# A nanobody against an SRPBCC family protein

The target is an SRPBCC family protein from Methylophilaceae, possibly a single domain of it. The site studied here spans one face of a helix, a few strand residues and the neighboring loops.

Target sequence: MKCSLLIASMLISTTFNVFADEAKNLKVHEEISIDAPSVKVWEKVNNFNDLGAWHPAVKTTEIVKGENNKVGAERLLTLQDGGTIKEKLLKYNAKAKTFKYSIIEGVLPVTSYASSVTVKQVGKNKSIVVWDGTFKRKDTSATPAEGQDDATAVKVITSVYRGGLDNLKKISE

Starting nanobody: EVQLVESGGGLVQAGESLRLSCAASGSISKADYLGWYRQPPGKQREGVAAIFTLGITEYAESVKGRFAISKANAKNTVYLQMNSLRPEDTAVYYCKVAIEKTAYWGQGTQVTVSS

Predicted structure:
């Protein structure tokens, strides 16, 4: 009587663990229009060693491996609240006004994170800045811990991109 | 391993304020999640307020505008300022901190709001 129910509960739990879905690839795309030439906007974002020049959440940036603005450089970000993020430069093209980077480790609720920032000219005194990210939630288990799930990953990354882009517009105009 | 100890609970009248503290035995500067939960009498534990990285906050609808979560990294402490308390805010309040895929819970502090 009770044994049959317990066996079914164990089988359900085992089946759930075996067939649980893998964490999905998530995307965030944010952009902003800035009334300034792309060269001027690029000058504000082009220094891998100084994210805090335009992102208000970042207190300090330090190159801890490699050479600034060279592929393979690693930067350590210290946030205003004391948290840290370590990131690696994957691609840098000043002529195309774009760079790509990944997160090695840090406090953001993501894994497998890669991102690009691109400054596009759309008029003599008008630019669009695009910030794209792809990632998975930090807790890739079938039942992610609160604060480490898909919804949190998307929410936090979106807020990071908006916070940076909004401030970049403010300081560029 | 991080241990969390909540304090600041007690008995108050409706409309009054309380400030809860959650002292951590280790650094919370690398936490990717800091939160307050509560368990009302006879109900399941529910989320109340959270701080994600970069100071991004989220609140349960029932407490928006009345409660404020904050932290002091230098003191390894998370706070919950609770204003305009109501009888339905009566619960055991728990602190949660997530660091490197590990979640830590406090043992809870009782908040009782009388009419």
């Amino acid at each position: 009587m009770k044994c049959s129910l317990l066996i079914a509960s164990m089988l359900i739990s085992t089946t759930f663990n075996v067939f649980a879905d893998e964490a999905k690839n998530l995307k965030v795309h944010e952009e902003i229009s800035i009334d300034a030439p792309s060269v001027k906007v690029w000058e504000k974002v082009n220094n891998f060693n100084d994210l805090g020049a335009w992102h208000p959440a970042v207190k300090t940036t330090e190159i801890v491996k490699g050479e600034n603005n060279k592929v393979g450089a690693e930067r350590l970000l210290t946030l205003q609240d004391g948290g840290t993020i370590k990131e690696k430069l994957l691609k840098y093209n000043a002529k195309a006004k774009t760079f790509k980077y990944s997160i090695i480790e840090g406090v953001l609720p993501v894994t497998s994170y890669a991102s690009s920032v691109t400054v596009k000219q759309v008029g003599k005194n008008k630019s669009i800045v695009v910030w794209d990210g792809t990632f998975k939630r930090k807790d890739t288990s079938a039942t992610p811990a609160e604060g480490q799930d898909d919804a949190t990953a998307v929410k936090v990354i979106t807020s990071v991109y908006r916070g940076g882009l909004d401030n970049l517009k403010k300081i560029s105009e | 391993e991080v241990q969390l100890v909540e304090s600041g609970g007690g008995l108050v009248q409706a409309g009054e304020s309380l400030r809860l503290s959650c002292a951590a035995s280790g650094s919370i500067s690398k936490a990717d999640y800091l939160g307050w939960y509560r368990q009302p009498p006879g109900k399941q534990r529910e989320g109340v307020a959270a701080i994600f990285t970069l100071g991004i906050t989220e609140y349960a609808e029932s407490v928006k505008g009345r409660f404020a979560i904050s932290k002091a990294n230098a003191k390894n402490t998370v706070y919950l300022q609770m204003n305009s308390l109501r009888p339905e805010d009566t619960a055991v309040y728990y602190c949660k901190v997530a660091i490197e895929k590990t979640a830590y819970w406090g043992q809870g502090t009782q908040v009782t709001v009388s009419s």

Residues are numbered sequentially along each chain, without an antibody numbering scheme. Nothing was measured in a lab: the structures and all outcomes are computed predictions. Each variant was built on and compared with the parent, the best design up to that point.

## The CDR1 and CDR2 loops

Leu54Asn in CDR2, together with Glu100Asp in CDR3, ranked lower than the starting design. Leu54 had rested in a hydrophobic patch formed by the target's Ala57, Leu79, Leu108 and Val160, while Glu100 had no lasting partner. The variant could not be placed reliably. A polar amide probably suited that patch poorly, although the replacements were not tested apart.

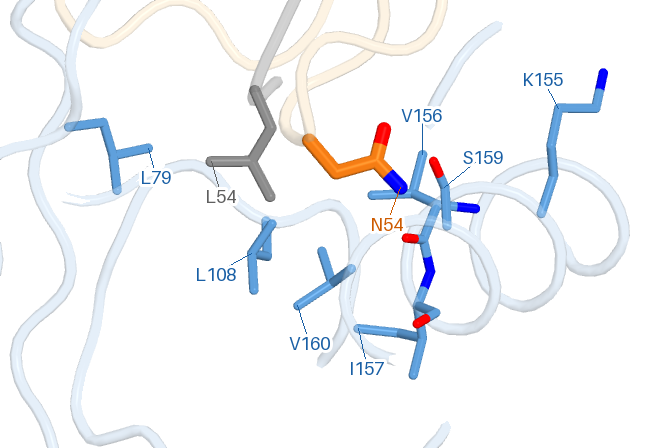
Leu54Asn laid onto the parent's pose near target Leu79, Leu108 and Val160, with the old side chain gray, the new one orange and target residues blue. The close-ups each come from a single predicted structure, whose polar contacts are dashed; the text follows the consensus of the predictions, so the two can differ.

The CDR1 pair Ser29Tyr and Lys30Phe was predicted to destabilize the complex. Ser29 had only grazed the target's Gly82, Gly83 and Val107, and Lys30 had brushed Val107. No dependable pose emerged, perhaps because there was too little room for two aromatic rings.

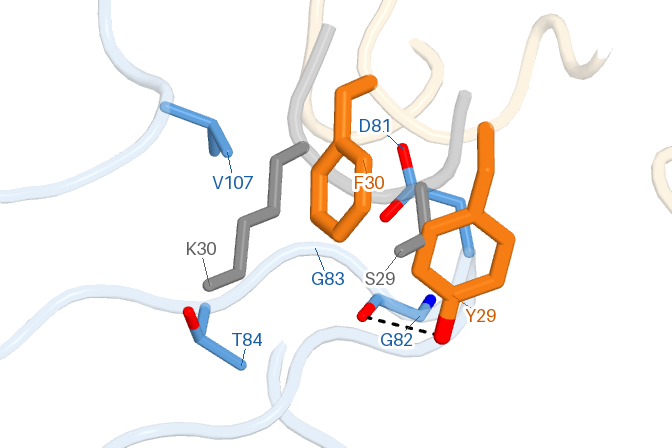
Ser29Tyr and Lys30Phe near target Gly82, Gly83 and Val107.

Phe52Tyr with Glu58Ser, both in CDR2, was predicted to diminish binding. Phe52 had lain against Thr152 and Val156 of the target helix, and Glu58 had formed a salt bridge with its Lys155. The variant's position was uncertain, and either the added hydroxyl on the ring or the lost charge could have been responsible.

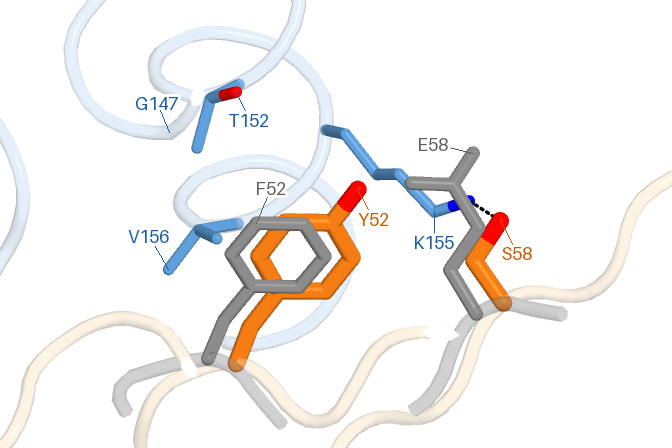
Phe52Tyr and Glu58Ser beside target Thr152, Lys155 and Val156.

Combining Asp32Tyr in CDR1 with Thr53Met in CDR2 lowered the ranking. Asp32 had paired with the target's Lys138, and Thr53 had touched its Val107. Both new side chains were larger and may have crowded the interface, but there was no trustworthy pose to check this against.

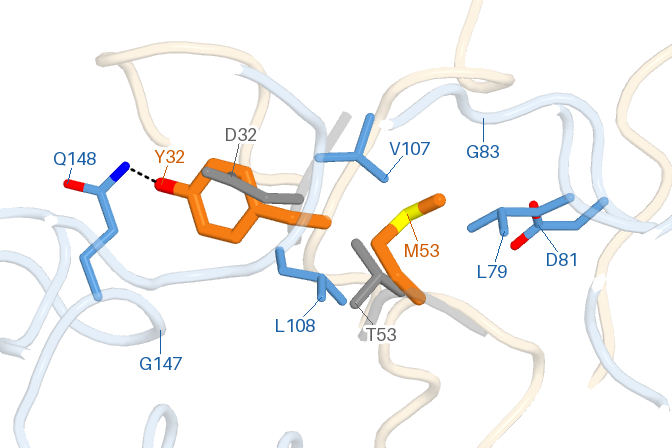
Asp32Tyr and Thr53Met near target Val107, Leu108, Gly147 and Gln148.

## Around the target's Glu146 and Val107

Lys96Met in CDR3 left predicted binding about the same. The lysine's salt bridge with the target's Glu146 gave way to methionine packing against the same residue. This particular charge pair therefore seemed replaceable, and the parent was kept.

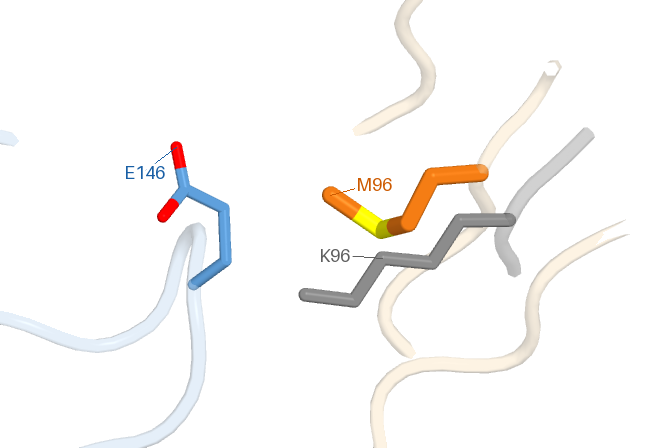
Lys96Met next to target Glu146.

Thr53Ile ranked level with the parent and was not carried forward. Isoleucine extended the contact from the target's Val107 to Leu108 and Val156, but the nanobody's framework Lys71 lost its salt bridge with target Asp81. The gain and loss may have offset each other.

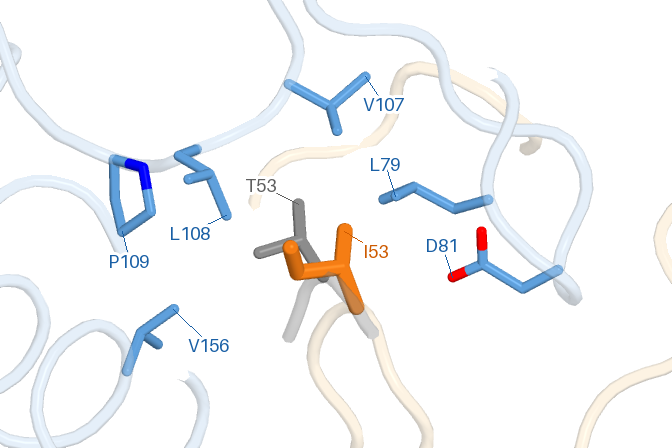
Thr53Ile among target Val107, Leu108 and Val156.

Asp32Ser with Tyr33Val, in CDR1, had little predicted effect, so the parent stayed. Serine gave up the salt bridge to target Lys138, instead touching Pro109 and hydrogen bonding to Gln148. Valine reached the target's Gly147 alone, where tyrosine had also covered Glu146. Neither the charge nor the ring appeared essential.

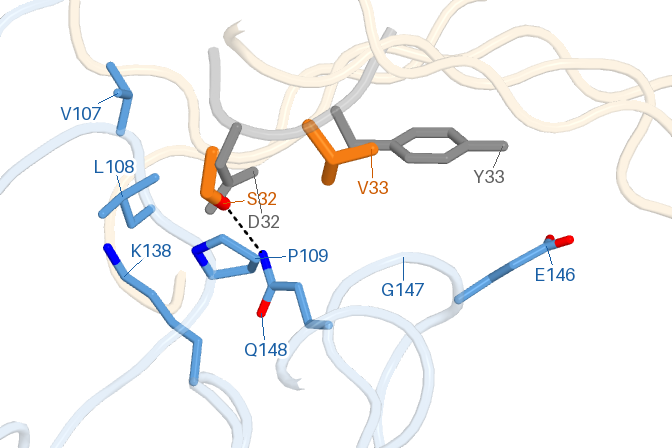
Asp32Ser and Tyr33Val near target Pro109, Lys138, Gly147 and Gln148.

Pairing Tyr33Leu with the CDR3 replacement Thr102Ser made no clear difference to the ranking, and neither was retained. Leucine met the target's Glu146 and Gly147 as tyrosine had, suggesting that an aliphatic side chain could do the job. Nanobody position 102 had no persistent contact before or after.

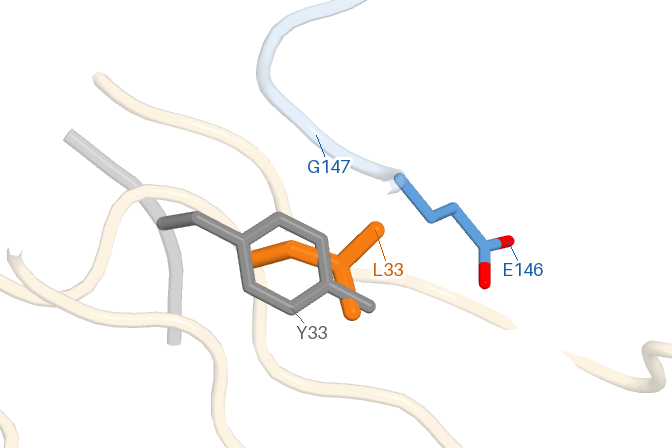
Tyr33Leu against target Glu146 and Gly147.

Tyr33Asp with Phe52Tyr was predicted to destabilize the complex. The parent's rings had lain on the target's Glu146 and Gly147 and on its helix, respectively, but the variant found no convincing pose. Aspartate may have been repelled by Glu146. Tyr52 had now appeared in two lower-ranking variants, though never alone.

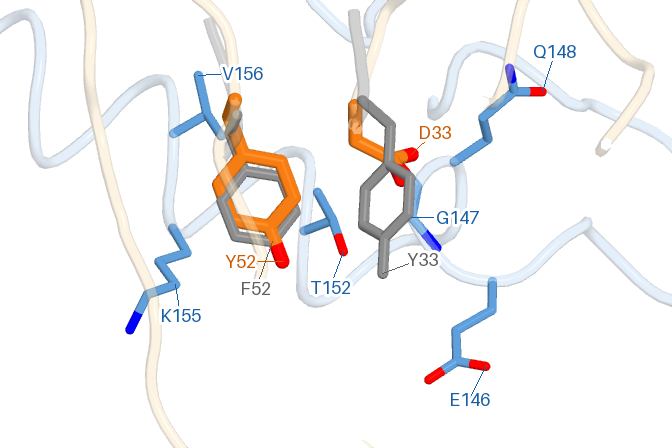
Tyr33Asp and Phe52Tyr near target Glu146, Gly147, Thr152 and Val156.

## From the glycine pair to the helix

Ser29Ile ranked higher and became the new parent. Where serine had made only glancing contacts, isoleucine settled against the target's Gly82. Glycine leaves the backbone exposed, and a branched aliphatic group plausibly covered it better than serine, with less bulk than the tyrosine tried earlier.

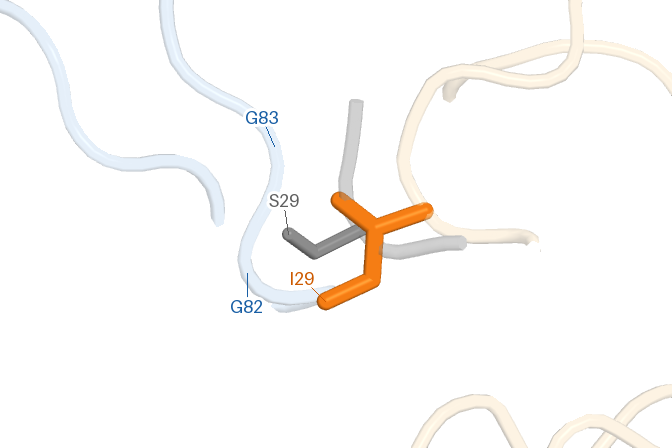
Ser29Ile beside target Gly82 and Gly83.

Thr53Ile with Lys96Pro was predicted to diminish binding. Ile53 added target Leu108 to its Val107 contact, while Pro96 lost hold of Glu146. Elsewhere, the nanobody's Trp105 came against Glu146, and its Ile56 left target Val156. Since Ile53 had been neutral in the earlier parent, proline was the likelier cause, possibly because it constrained the backbone and could not reach Glu146 as lysine and methionine had.

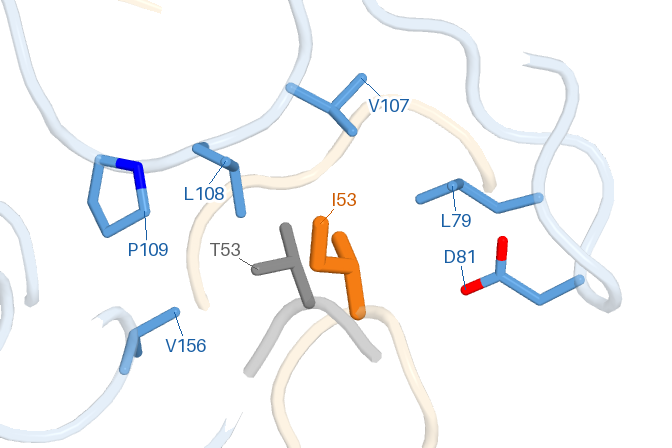
Thr53Ile near target Val107, Leu108 and Pro109.

Thr53Pro with Ile56Val, both in CDR2, was predicted to stabilize the complex, and both were carried forward. Proline kept the contact with target Val107. Valine touched only Lys155 of the helix, whereas isoleucine had also reached Val156 and Ser159. The contacts did not explain the gain. Proline may have stiffened the loop in a useful shape, but its effect was not isolated.

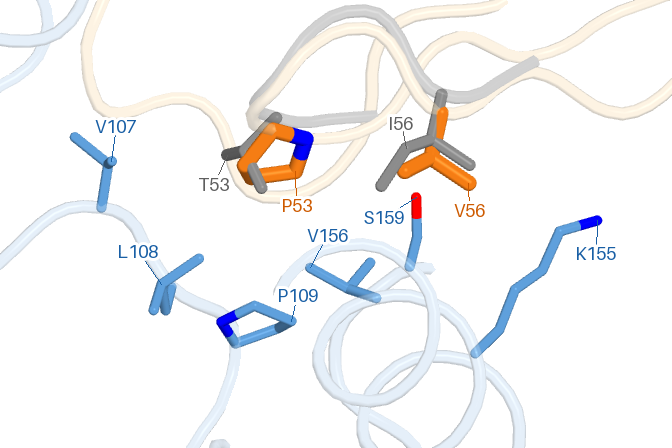
Thr53Pro and Ile56Val near target Val107, Lys155, Val156 and Ser159.

Phe52Ile ranked far lower. Isoleucine still touched the target's Thr152 and Val156, and the nanobody's Glu58 even gained packing against Lys155, so the contact partners did not account for the drop. The flat ring presumably fitted the helix surface in a way that a branched chain could not.

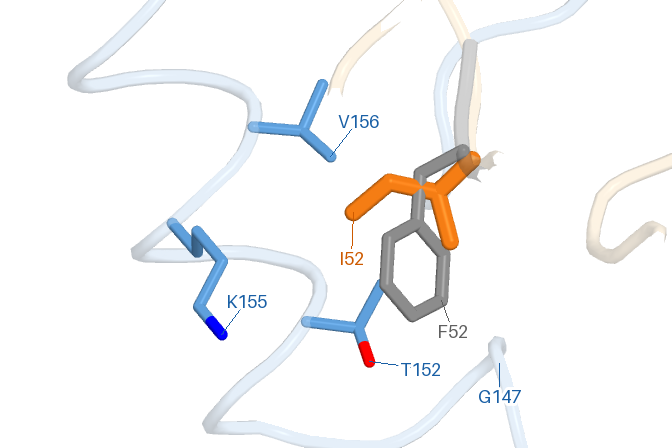
Phe52Ile against target Thr152 and Val156.

## The hydrophobic patch and the acidic loop

Tyr33Val with Leu54Val was predicted to boost binding and gave the next parent. Val33 stayed against the target's Glu146 and Gly147, without tyrosine's hydrogen bond to Glu146, and Val54 kept only Val160 of the hydrophobic patch. New packing appeared elsewhere: nanobody Asp32 on target Gly147, Lys71 on Asp81, and Lys101 on Ala145. The smaller side chains may jointly have let the nanobody sit closer.

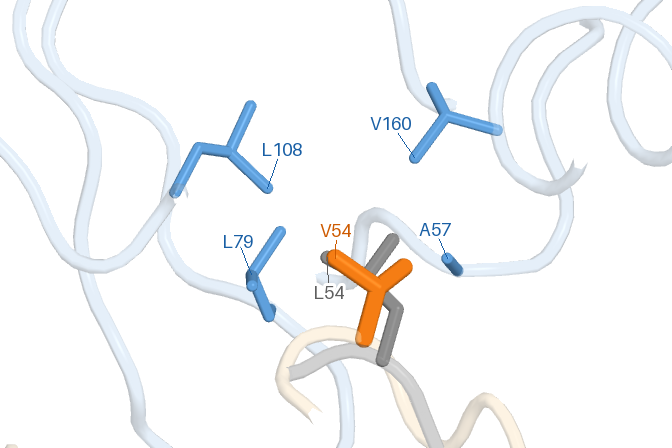
Leu54Val beside target Ala57, Leu79, Leu108 and Val160.

Asp32Asn with the CDR3 replacement Ala103Lys ranked higher, and the parent took on both. Asparagine lost the salt bridge to target Lys138, kept the contacts with Gly147 and Gln148, and added a hydrogen bond to the backbone of Glu146. Unlike aspartate, its amide can donate such a bond. Lys103 packed against Glu146 and formed a salt bridge with it, where alanine had made no stable contact.

Meanwhile, the nanobody's Lys96 stopped packing against Glu146, its Val54 reached target Leu79 and Leu108, and its Lys101 hydrogen bonded to Ser141. Both replacements made the nanobody more positive beside an acidic loop, so either could have helped.

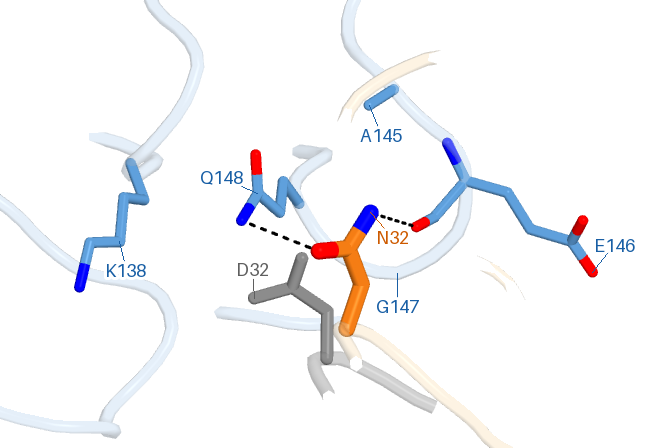
Asp32Asn near target Lys138, Glu146, Gly147 and Gln148.

Phe52Asn with Pro53His was predicted to destabilize the complex severely. Phe52 had covered the target's Thr152, Lys155 and Val156, and Pro53 had sat on Val107. With polar side chains facing these largely nonpolar surfaces, no reliable pose remained. The result agreed with the earlier cost of removing the ring, though histidine may have contributed.

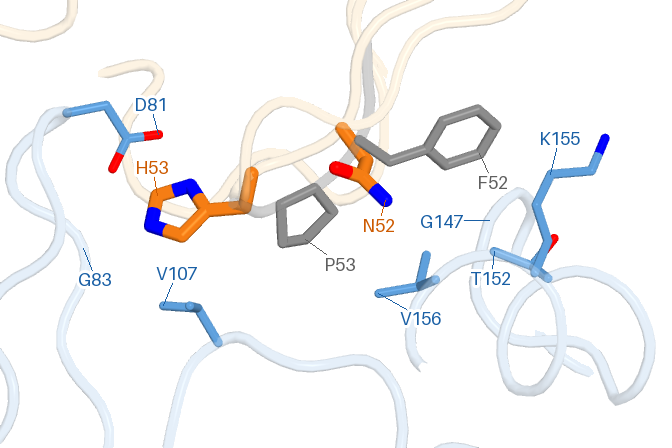
Phe52Asn and Pro53His near target Val107, Thr152, Lys155 and Val156.

Lys101Arg in CDR3 left the ranking essentially unchanged and was not adopted. Arginine preserved the salt bridge to target Asp139 and the hydrogen bonds to Ser141 and the Thr143 backbone, losing only the packing against Ala145. Either long, positive side chain seemed to serve.

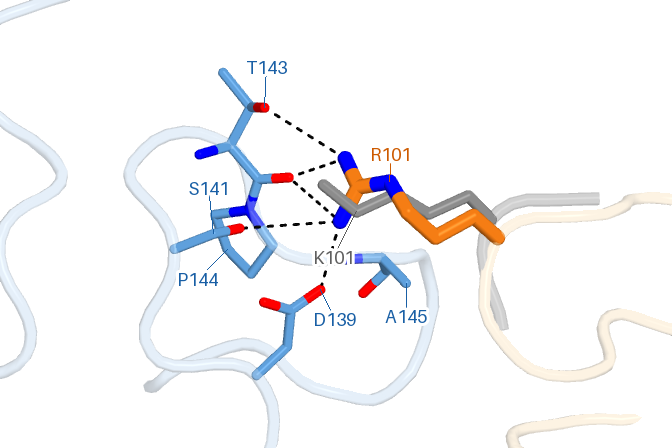
Lys101Arg beside target Asp139, Ser141, Thr143 and Ala145.

## The whole interface

The best design carried Ser29Ile, Asp32Asn, Tyr33Val, Thr53Pro, Leu54Val, Ile56Val and Ala103Lys. It ranked far higher than the start, and its interface was predicted with confidence.

Final nanobody: EVQLVESGGGLVQAGESLRLSCAASGSIIKANVLGWYRQPPGKQREGVAAIFPVGVTEYAESVKGRFAISKANAKNTVYLQMNSLRPEDTAVYYCKVAIEKTKYWGQGTQVTVSS

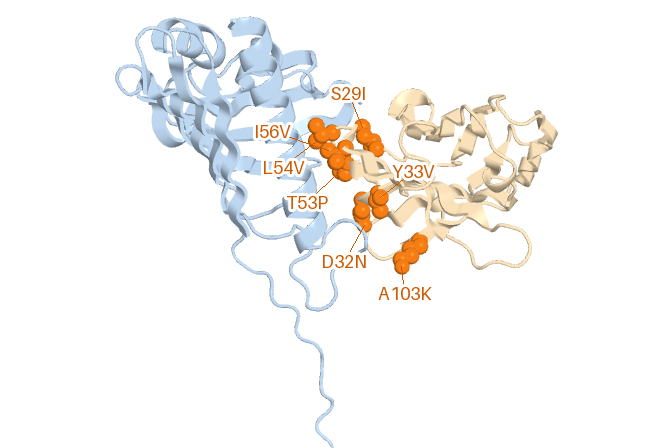
The final complex, with the target pale blue, the nanobody pale orange and the side chains that differ from the start as orange spheres.

The predictions favored phenylalanine at nanobody position 52, lying on the target helix at Thr152, Lys155 and Val156. Around it they favored compact nonpolar residues: Pro53 on target Val107, Val54 against Leu79, Leu108 and Val160, and Val56 along the helix. Nanobody Ile29 covered the target's Gly82 and Gly83, while framework Lys71 and Asn73 held its Asp81.

At the target's acidic loop, the favored arrangement had nanobody Asn32 hydrogen bonding to the Glu146 backbone and Gln148, with a small nonpolar Val33 alongside. Nanobody lysines 96 and 103 faced Glu146, although methionine was tolerated at 96, and lysine or arginine at 101 paired with Asp139.

The clearest thing to avoid was losing the nanobody's Phe52 ring. The predictions also argued, less firmly because these came in pairs, against tyrosine at 52, asparagine at 54, methionine or histidine at 53, aromatics at 29, 30 or 32, aspartate at 33 and proline at 96.